Researcher: The target is a 3'-kinase from an unclassified Mesorhizobium, possibly just one domain of it: MLGDPGFDAANMFYNPLDRDALCLDPERIAHMAEVFATTLKQTPAAMLDHAIAYGCLSAAWHHEDDNAVEENRELSIAAAIRTVRATF

The starting nanobody, numbered sequentially along its chain, is: QVQLQESGGGLVQPGGSLRLSCAASGSILSQLFMGWYRQPPGKQREWVATIYRDGALSYADSVKGRFAISRDNAKNTVYLQMNDLKPEDTAVYYCNAYLDFRSSWGQGTQVTVSS

Modeller: Every structure and binding outcome here comes from computer prediction rather than measurement.

Researcher: The binder's Tyr52, in CDR2, has no known contacts, since the starting design has no reliable placement on the target. How does Tyr52 to Lys rate for predicted binding?

Modeller: Harmful, most likely. This variant can't be placed reliably either, so contacts offer no explanation. The starting design remains the baseline.

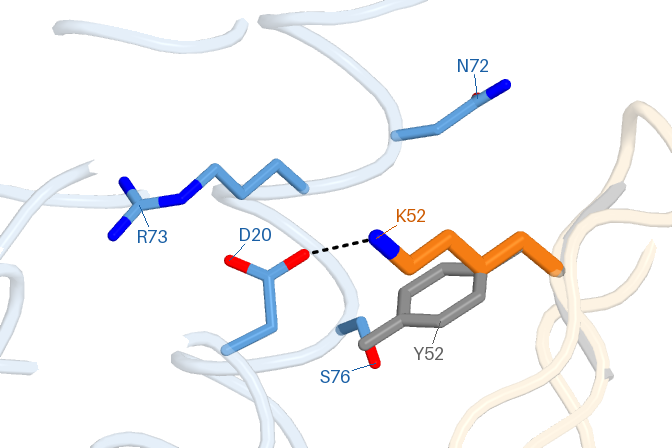
Binder Tyr52 to Lys, overlaid near target Asp20, Asn72, Arg73 and Ser76, with the old side chain gray, the new one orange and target residues blue. Dashes in these pictures mark polar contacts in a single prediction; the discussion ignores those that don't recur across predictions.

Researcher: Take binder Phe33 to Gly, in CDR1, together with Tyr52 to Met, again with no known contacts. Is predicted binding stronger or weaker?

Modeller: Weaker. The placement stays uncertain, and neither mutation can be blamed alone. Both are dropped.

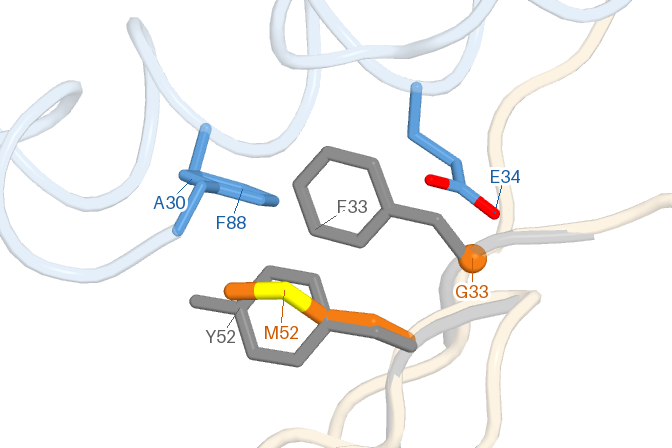
Binder Phe33 to Gly and Tyr52 to Met, overlaid near target Ala30, Glu34 and Phe88.

Researcher: The binder's Phe101, in CDR3, also has no established partners. Is the Phe101 to Trp variant predicted to bind more tightly than the baseline?

Modeller: Yes, far more tightly. A credible complex appears, with Trp101 against the target's Pro44, Leu48 and Phe88. The larger ring probably covers enough of this nonpolar patch to settle the binder in place. This becomes the baseline.

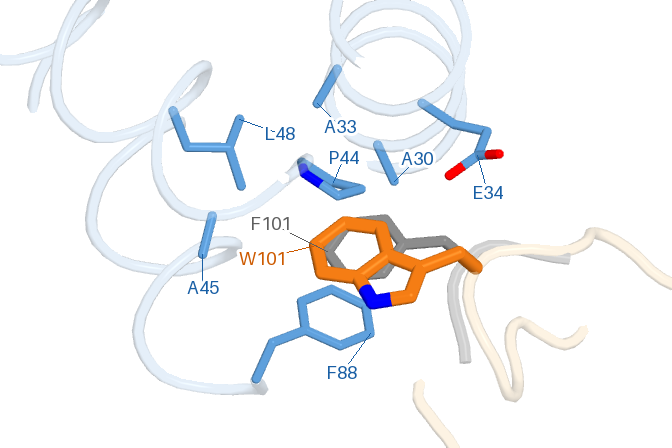
Binder Phe101 to Trp, with target Pro44, Leu48 and Phe88.

Researcher: Binder Ser58, in CDR2, only grazes target Pro26. Does Ser58 to Ala weaken or strengthen predicted binding?

Modeller: It weakens it greatly, and the binder no longer has a dependable position. Such a light contact doesn't explain so large an effect from removing a hydroxyl. Ser58 stays.

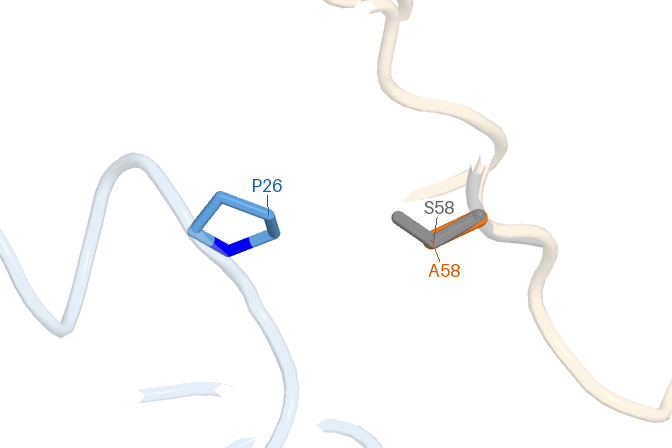
Binder Ser58 to Ala, overlaid near target Pro26.

Researcher: Binder Tyr98, in CDR3, lies against target Glu27, Ala30 and Phe88 and hydrogen-bonds to the Ala30 backbone. Does Tyr98 to Trp tighten or loosen the modelled complex?

Modeller: Neither; it is about unchanged. Trp keeps those packing partners and adds the target's His31, but lacks the hydrogen bond. Binder Ser103 also loses its bond to target Glu27, while binder Phe33 and Trp101 gain some packing. The gains and losses may cancel, and the baseline keeps Tyr98.

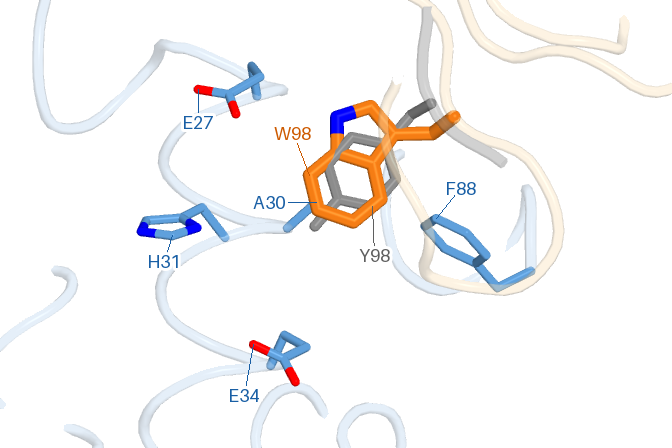
Binder Tyr98 to Trp, with target Glu27, Ala30, His31 and Phe88.

Researcher: Binder Phe33 rests on target Pro26, Ala30, Thr87 and Phe88. Does Phe33 to Ile leave predicted affinity intact?

Modeller: No, it drops sharply, and the placement becomes unreliable. Ile is still hydrophobic, so shape may be the trouble: it branches right beside the backbone, which could fit this spot poorly. The mutation is dropped.

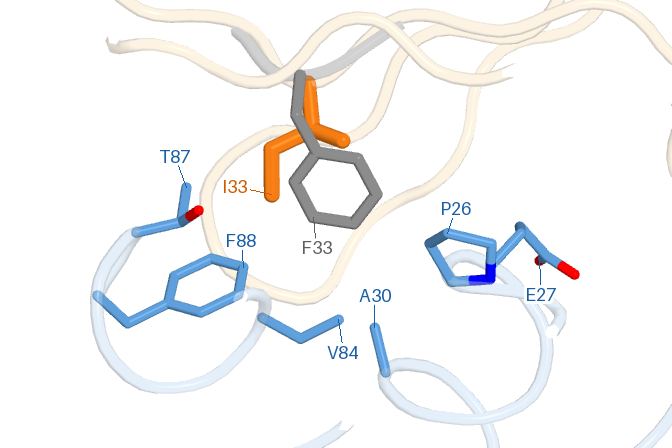
Binder Phe33 to Ile, overlaid near target Pro26, Ala30, Thr87 and Phe88.

Researcher: Binder Tyr52 now sits against target Pro26, Thr83 and Val84. How does Tyr52 to Met, on its own, rate for predicted binding?

Modeller: Neutral, most likely. Met keeps all three partners and reaches the target's Thr87, with small packing gains and losses elsewhere. A flexible nonpolar chain can apparently stand in for the ring. The baseline keeps Tyr52.

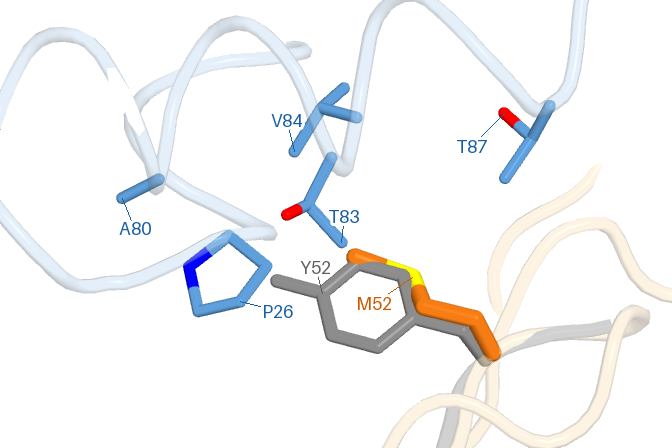
Binder Tyr52 to Met, with target Pro26, Thr83, Val84 and Thr87.

Researcher: Binder Leu32, in CDR1, has no consistent contact with the target. With Leu32 to Arg, is predicted binding stronger or weaker?

Modeller: Stronger. Arg32 hydrogen-bonds to the backbone of target Thr87 and lies along Thr87 and Phe88. Its length and hydrogen-donating tip probably suit the end of this helix, where backbone carbonyls tend to be exposed. The gain comes despite some losses, including binder Arg53's bond to that same backbone and Tyr98's bond to target Ala30. This is the new baseline.

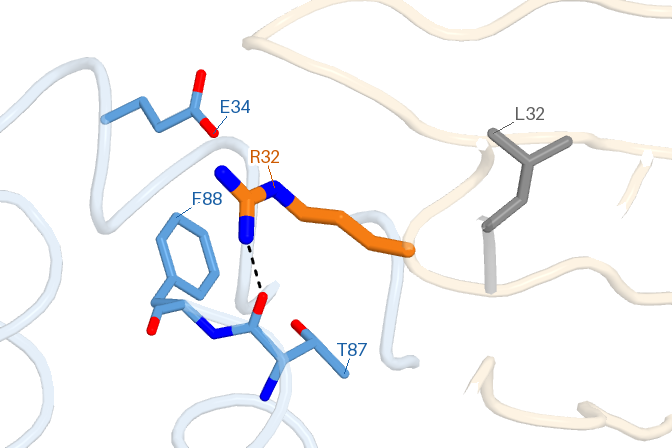
Binder Leu32 to Arg, with target Thr87 and Phe88.

Researcher: In this baseline, binder Tyr52 touches target Pro26, Thr83, Val84 and Thr87. Is the Tyr52 to Arg variant predicted to bind more tightly?

Modeller: No, less tightly. Arg gains a hydrogen bond to the Thr83 backbone and still touches Thr83 and Thr87, but gives up Pro26 and Val84. Since Met kept those two and held level, nonpolar coverage seems to matter more here than an extra bond. Tyr52 stays.

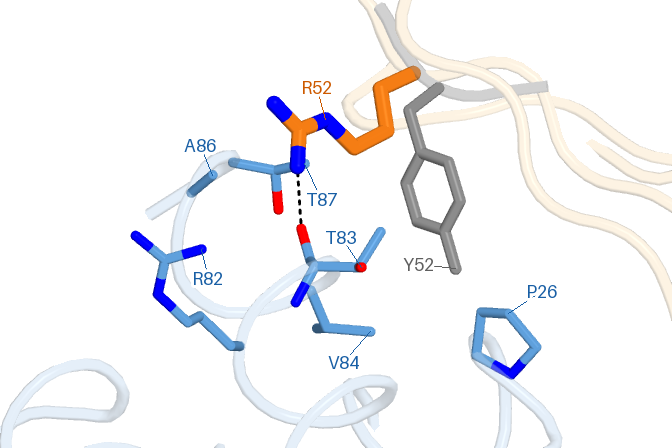
Binder Tyr52 to Arg, with target Pro26, Thr83, Val84 and Thr87.

Researcher: Binder Phe33 now contacts target Pro26, Glu27 and Ala30, while binder Asp54, in CDR2, has no lasting partner. Does Phe33 to Leu with Asp54 to Asn weaken or strengthen predicted binding?

Modeller: It strengthens it. Leu33 keeps Pro26 and Glu27, and Asn54 brushes the target's Ala86 and Thr87. Binder Asp100 also ends up near target Glu34, a pairing of like charges. Leu branches farther from the backbone than Ile and may fit more easily, and removing a negative charge may help against an acidic target. Their contributions can't be separated, and both enter the baseline.

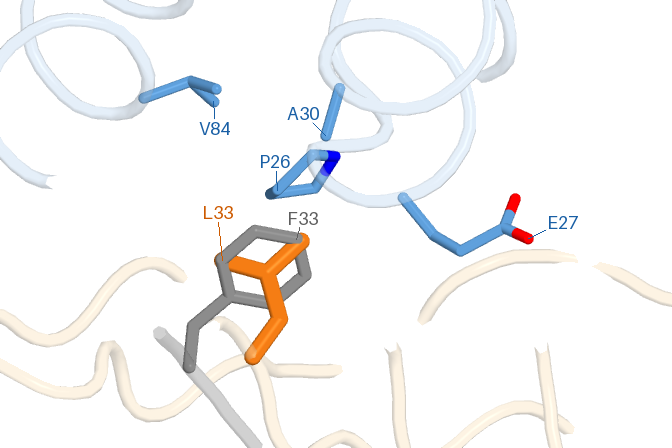
Binder Phe33 to Leu, with target Pro26, Glu27 and Ala30.

Researcher: Binder Tyr98 now spans target Glu27, Ala30, His31 and Glu34, hydrogen-bonding to Glu34 and the His31 backbone. Does Tyr98 to Asp tighten or loosen the modelled complex?

Modeller: It loosens it severely, leaving no trustworthy arrangement. Asp probably fails both by removing a broad ring from the helix face and by bringing a negative charge near two glutamates. Tyr98 stays.

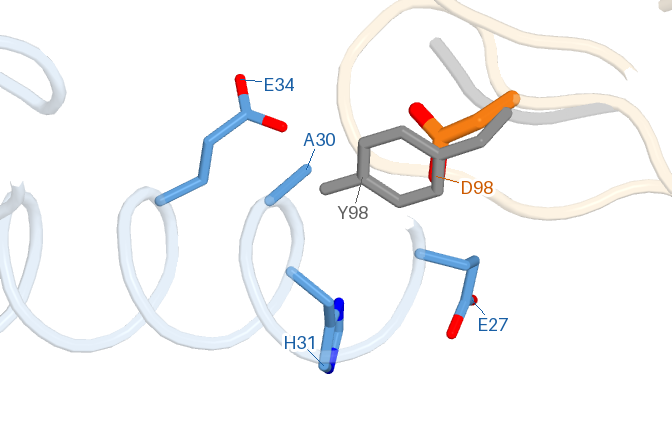
Binder Tyr98 to Asp, overlaid near target Glu27, Ala30, His31 and Glu34.

Researcher: Binder Asn54 lightly touches target Ala86 and Thr87, and binder Asn96, in CDR3, just reaches target Glu27. Does Asn54 to Arg with Asn96 to Ile leave predicted affinity intact?

Modeller: No, it falls steeply. Yet Arg54 hydrogen-bonds to the Ala86 backbone, Ile96 presses against Glu27, and binder Trp101 gains target Val35 and Thr38. These added contacts don't account for the loss, and either mutation could be responsible. Neither is kept.

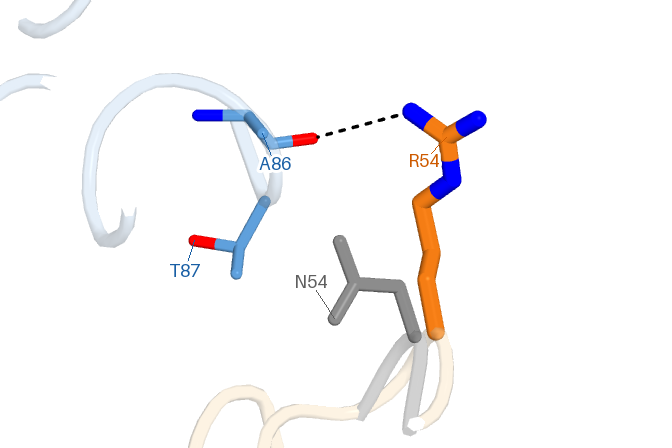
Binder Asn54 to Arg, with target Ala86 and Thr87.

Researcher: Binder Arg32 holds the target's Thr87 backbone and lies along Thr87 and Phe88. How does Arg32 to Ser rate for predicted binding?

Modeller: Very harmful, most likely. Ser makes no persistent contact with the target. It can donate a hydrogen bond, but is presumably too short to reach. Arg32 stays.

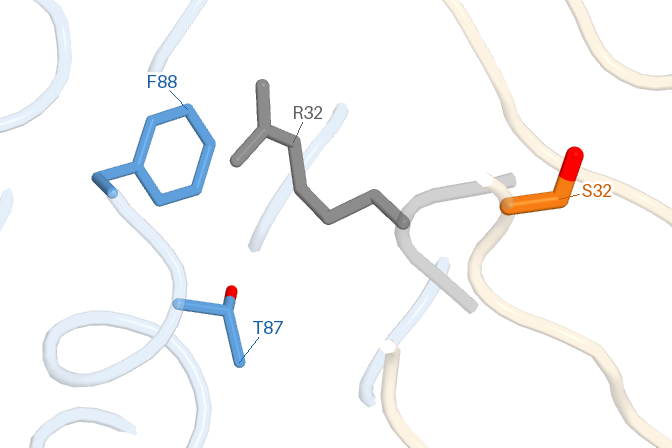
Binder Arg32 to Ser, with target Thr87 and Phe88.

Researcher: Binder Tyr52 covers target Pro26, Thr83, Val84 and Thr87, and binder Tyr98 runs along the target helix from Glu27 to Glu34. With Tyr52 to Asn and Tyr98 to Arg together, is predicted binding stronger or weaker?

Modeller: Much weaker, with no reliable placement. Arg might seem a match for the glutamates, but losing two packing rings at once may outweigh any attraction. The damage can't be assigned to either mutation, and both are dropped.

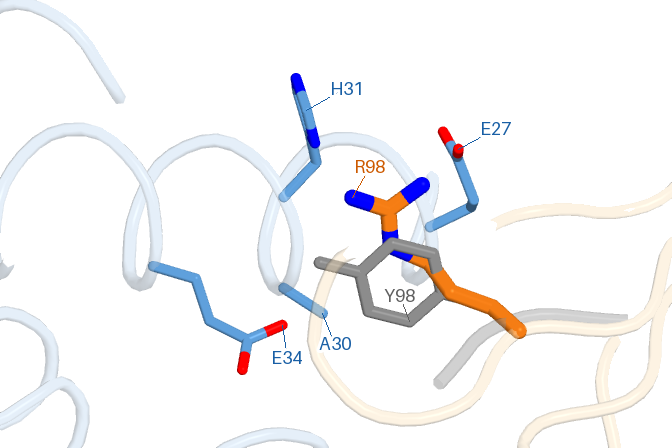
Binder Tyr98 to Arg, overlaid near target Glu27, Ala30, His31 and Glu34.

Researcher: Back to binder Arg32, with its hold on target Thr87 and Phe88. Is the Arg32 to Phe variant predicted to bind more tightly than the baseline?

Modeller: No, less tightly. Phe finds no stable partner. Binder Arg53 takes over the bond to the Thr87 backbone and Trp101 gains packing, but Tyr98 loses its bond to target His31. Taken with Leu and Ser, this suggests position 32 needs reach and a hydrogen donor together. Arg32 stays.

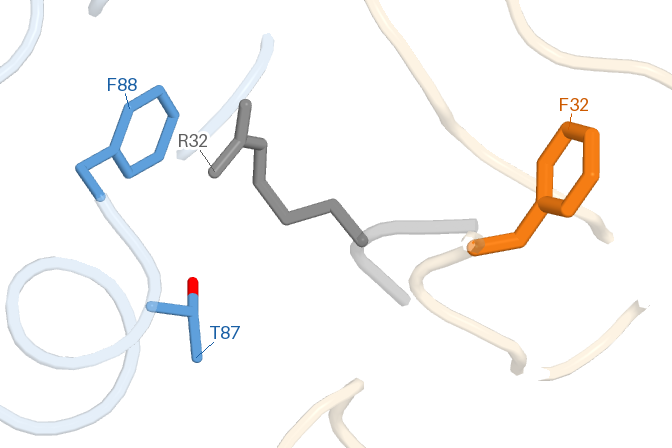
Binder Arg32 to Phe, with target Thr87 and Phe88.

Researcher: Binder Ser103, in CDR3, hydrogen-bonds to target Glu27. Does Ser103 to Asn weaken or strengthen predicted binding?

Modeller: Neither; it's about steady. Asn keeps the bond and adds packing on Glu27. Binder Trp101 gains target Val35 and Thr38, while Tyr98 loses its bond to the His31 backbone. Either small donor seems to serve, and the baseline keeps Ser103.

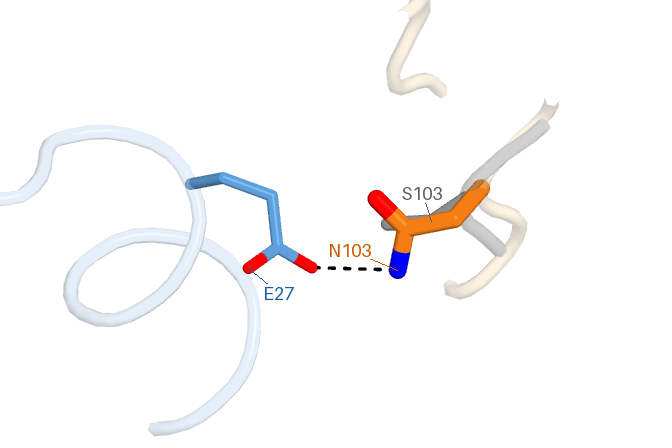
Binder Ser103 to Asn, with target Glu27.

Researcher: Which design comes out best overall?

Modeller: The one carrying Leu32 to Arg, Phe33 to Leu, Asp54 to Asn and Phe101 to Trp. It is predicted to bind far better than the start, with a confidently modelled interface: QVQLQESGGGLVQPGGSLRLSCAASGSILSQRLMGWYRQPPGKQREWVATIYRNGALSYADSVKGRFAISRDNAKNTVYLQMNDLKPEDTAVYYCNAYLDWRSSWGQGTQVTVSS

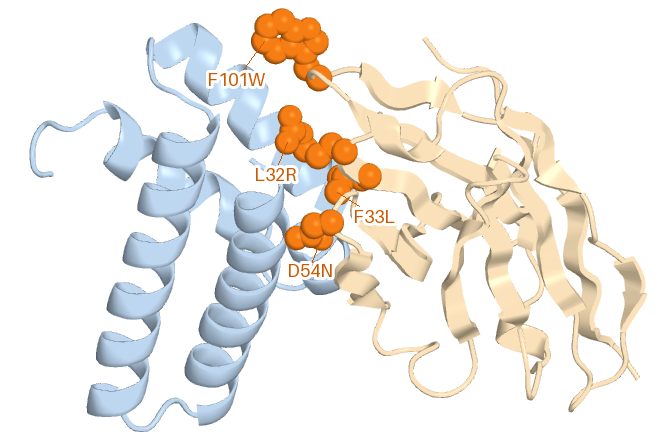
The whole final complex, with the target pale blue, the binder pale orange and side chains that differ from the start as orange spheres.

Researcher: What does this target want from a binder?

Modeller: The predictions favor coverage of two helical stretches, the target's Pro26 to Glu34 and Thr83 to Thr87, along with Phe88. On the binder, they favor an aromatic ring at 98, nonpolar packing from Tyr or Met at 52, a long donor such as Arg at 32, and Ser or Asn at 103. Trp at 101 brings the decisive gain, though its partners shift: it finishes against target Glu34, with backbone hydrogen bonds to His31 and Glu34. Leu33 and Asn54 are supported only as a pair.

The binder's framework takes part too, though it is never varied. Tyr37 bonds to target Asp25, Gln44 bonds to Arg19, and Trp47 covers Leu24 through Pro26, with CDR2's Thr50 also on Pro26.

In the binder, the predictions argue against Ile at 33, Lys or Arg at 52, Ala at 58, Asp at 98, Ser or Phe at 32, and Arg54 combined with Ile96. They also show that extra contacts alone don't guarantee a better design.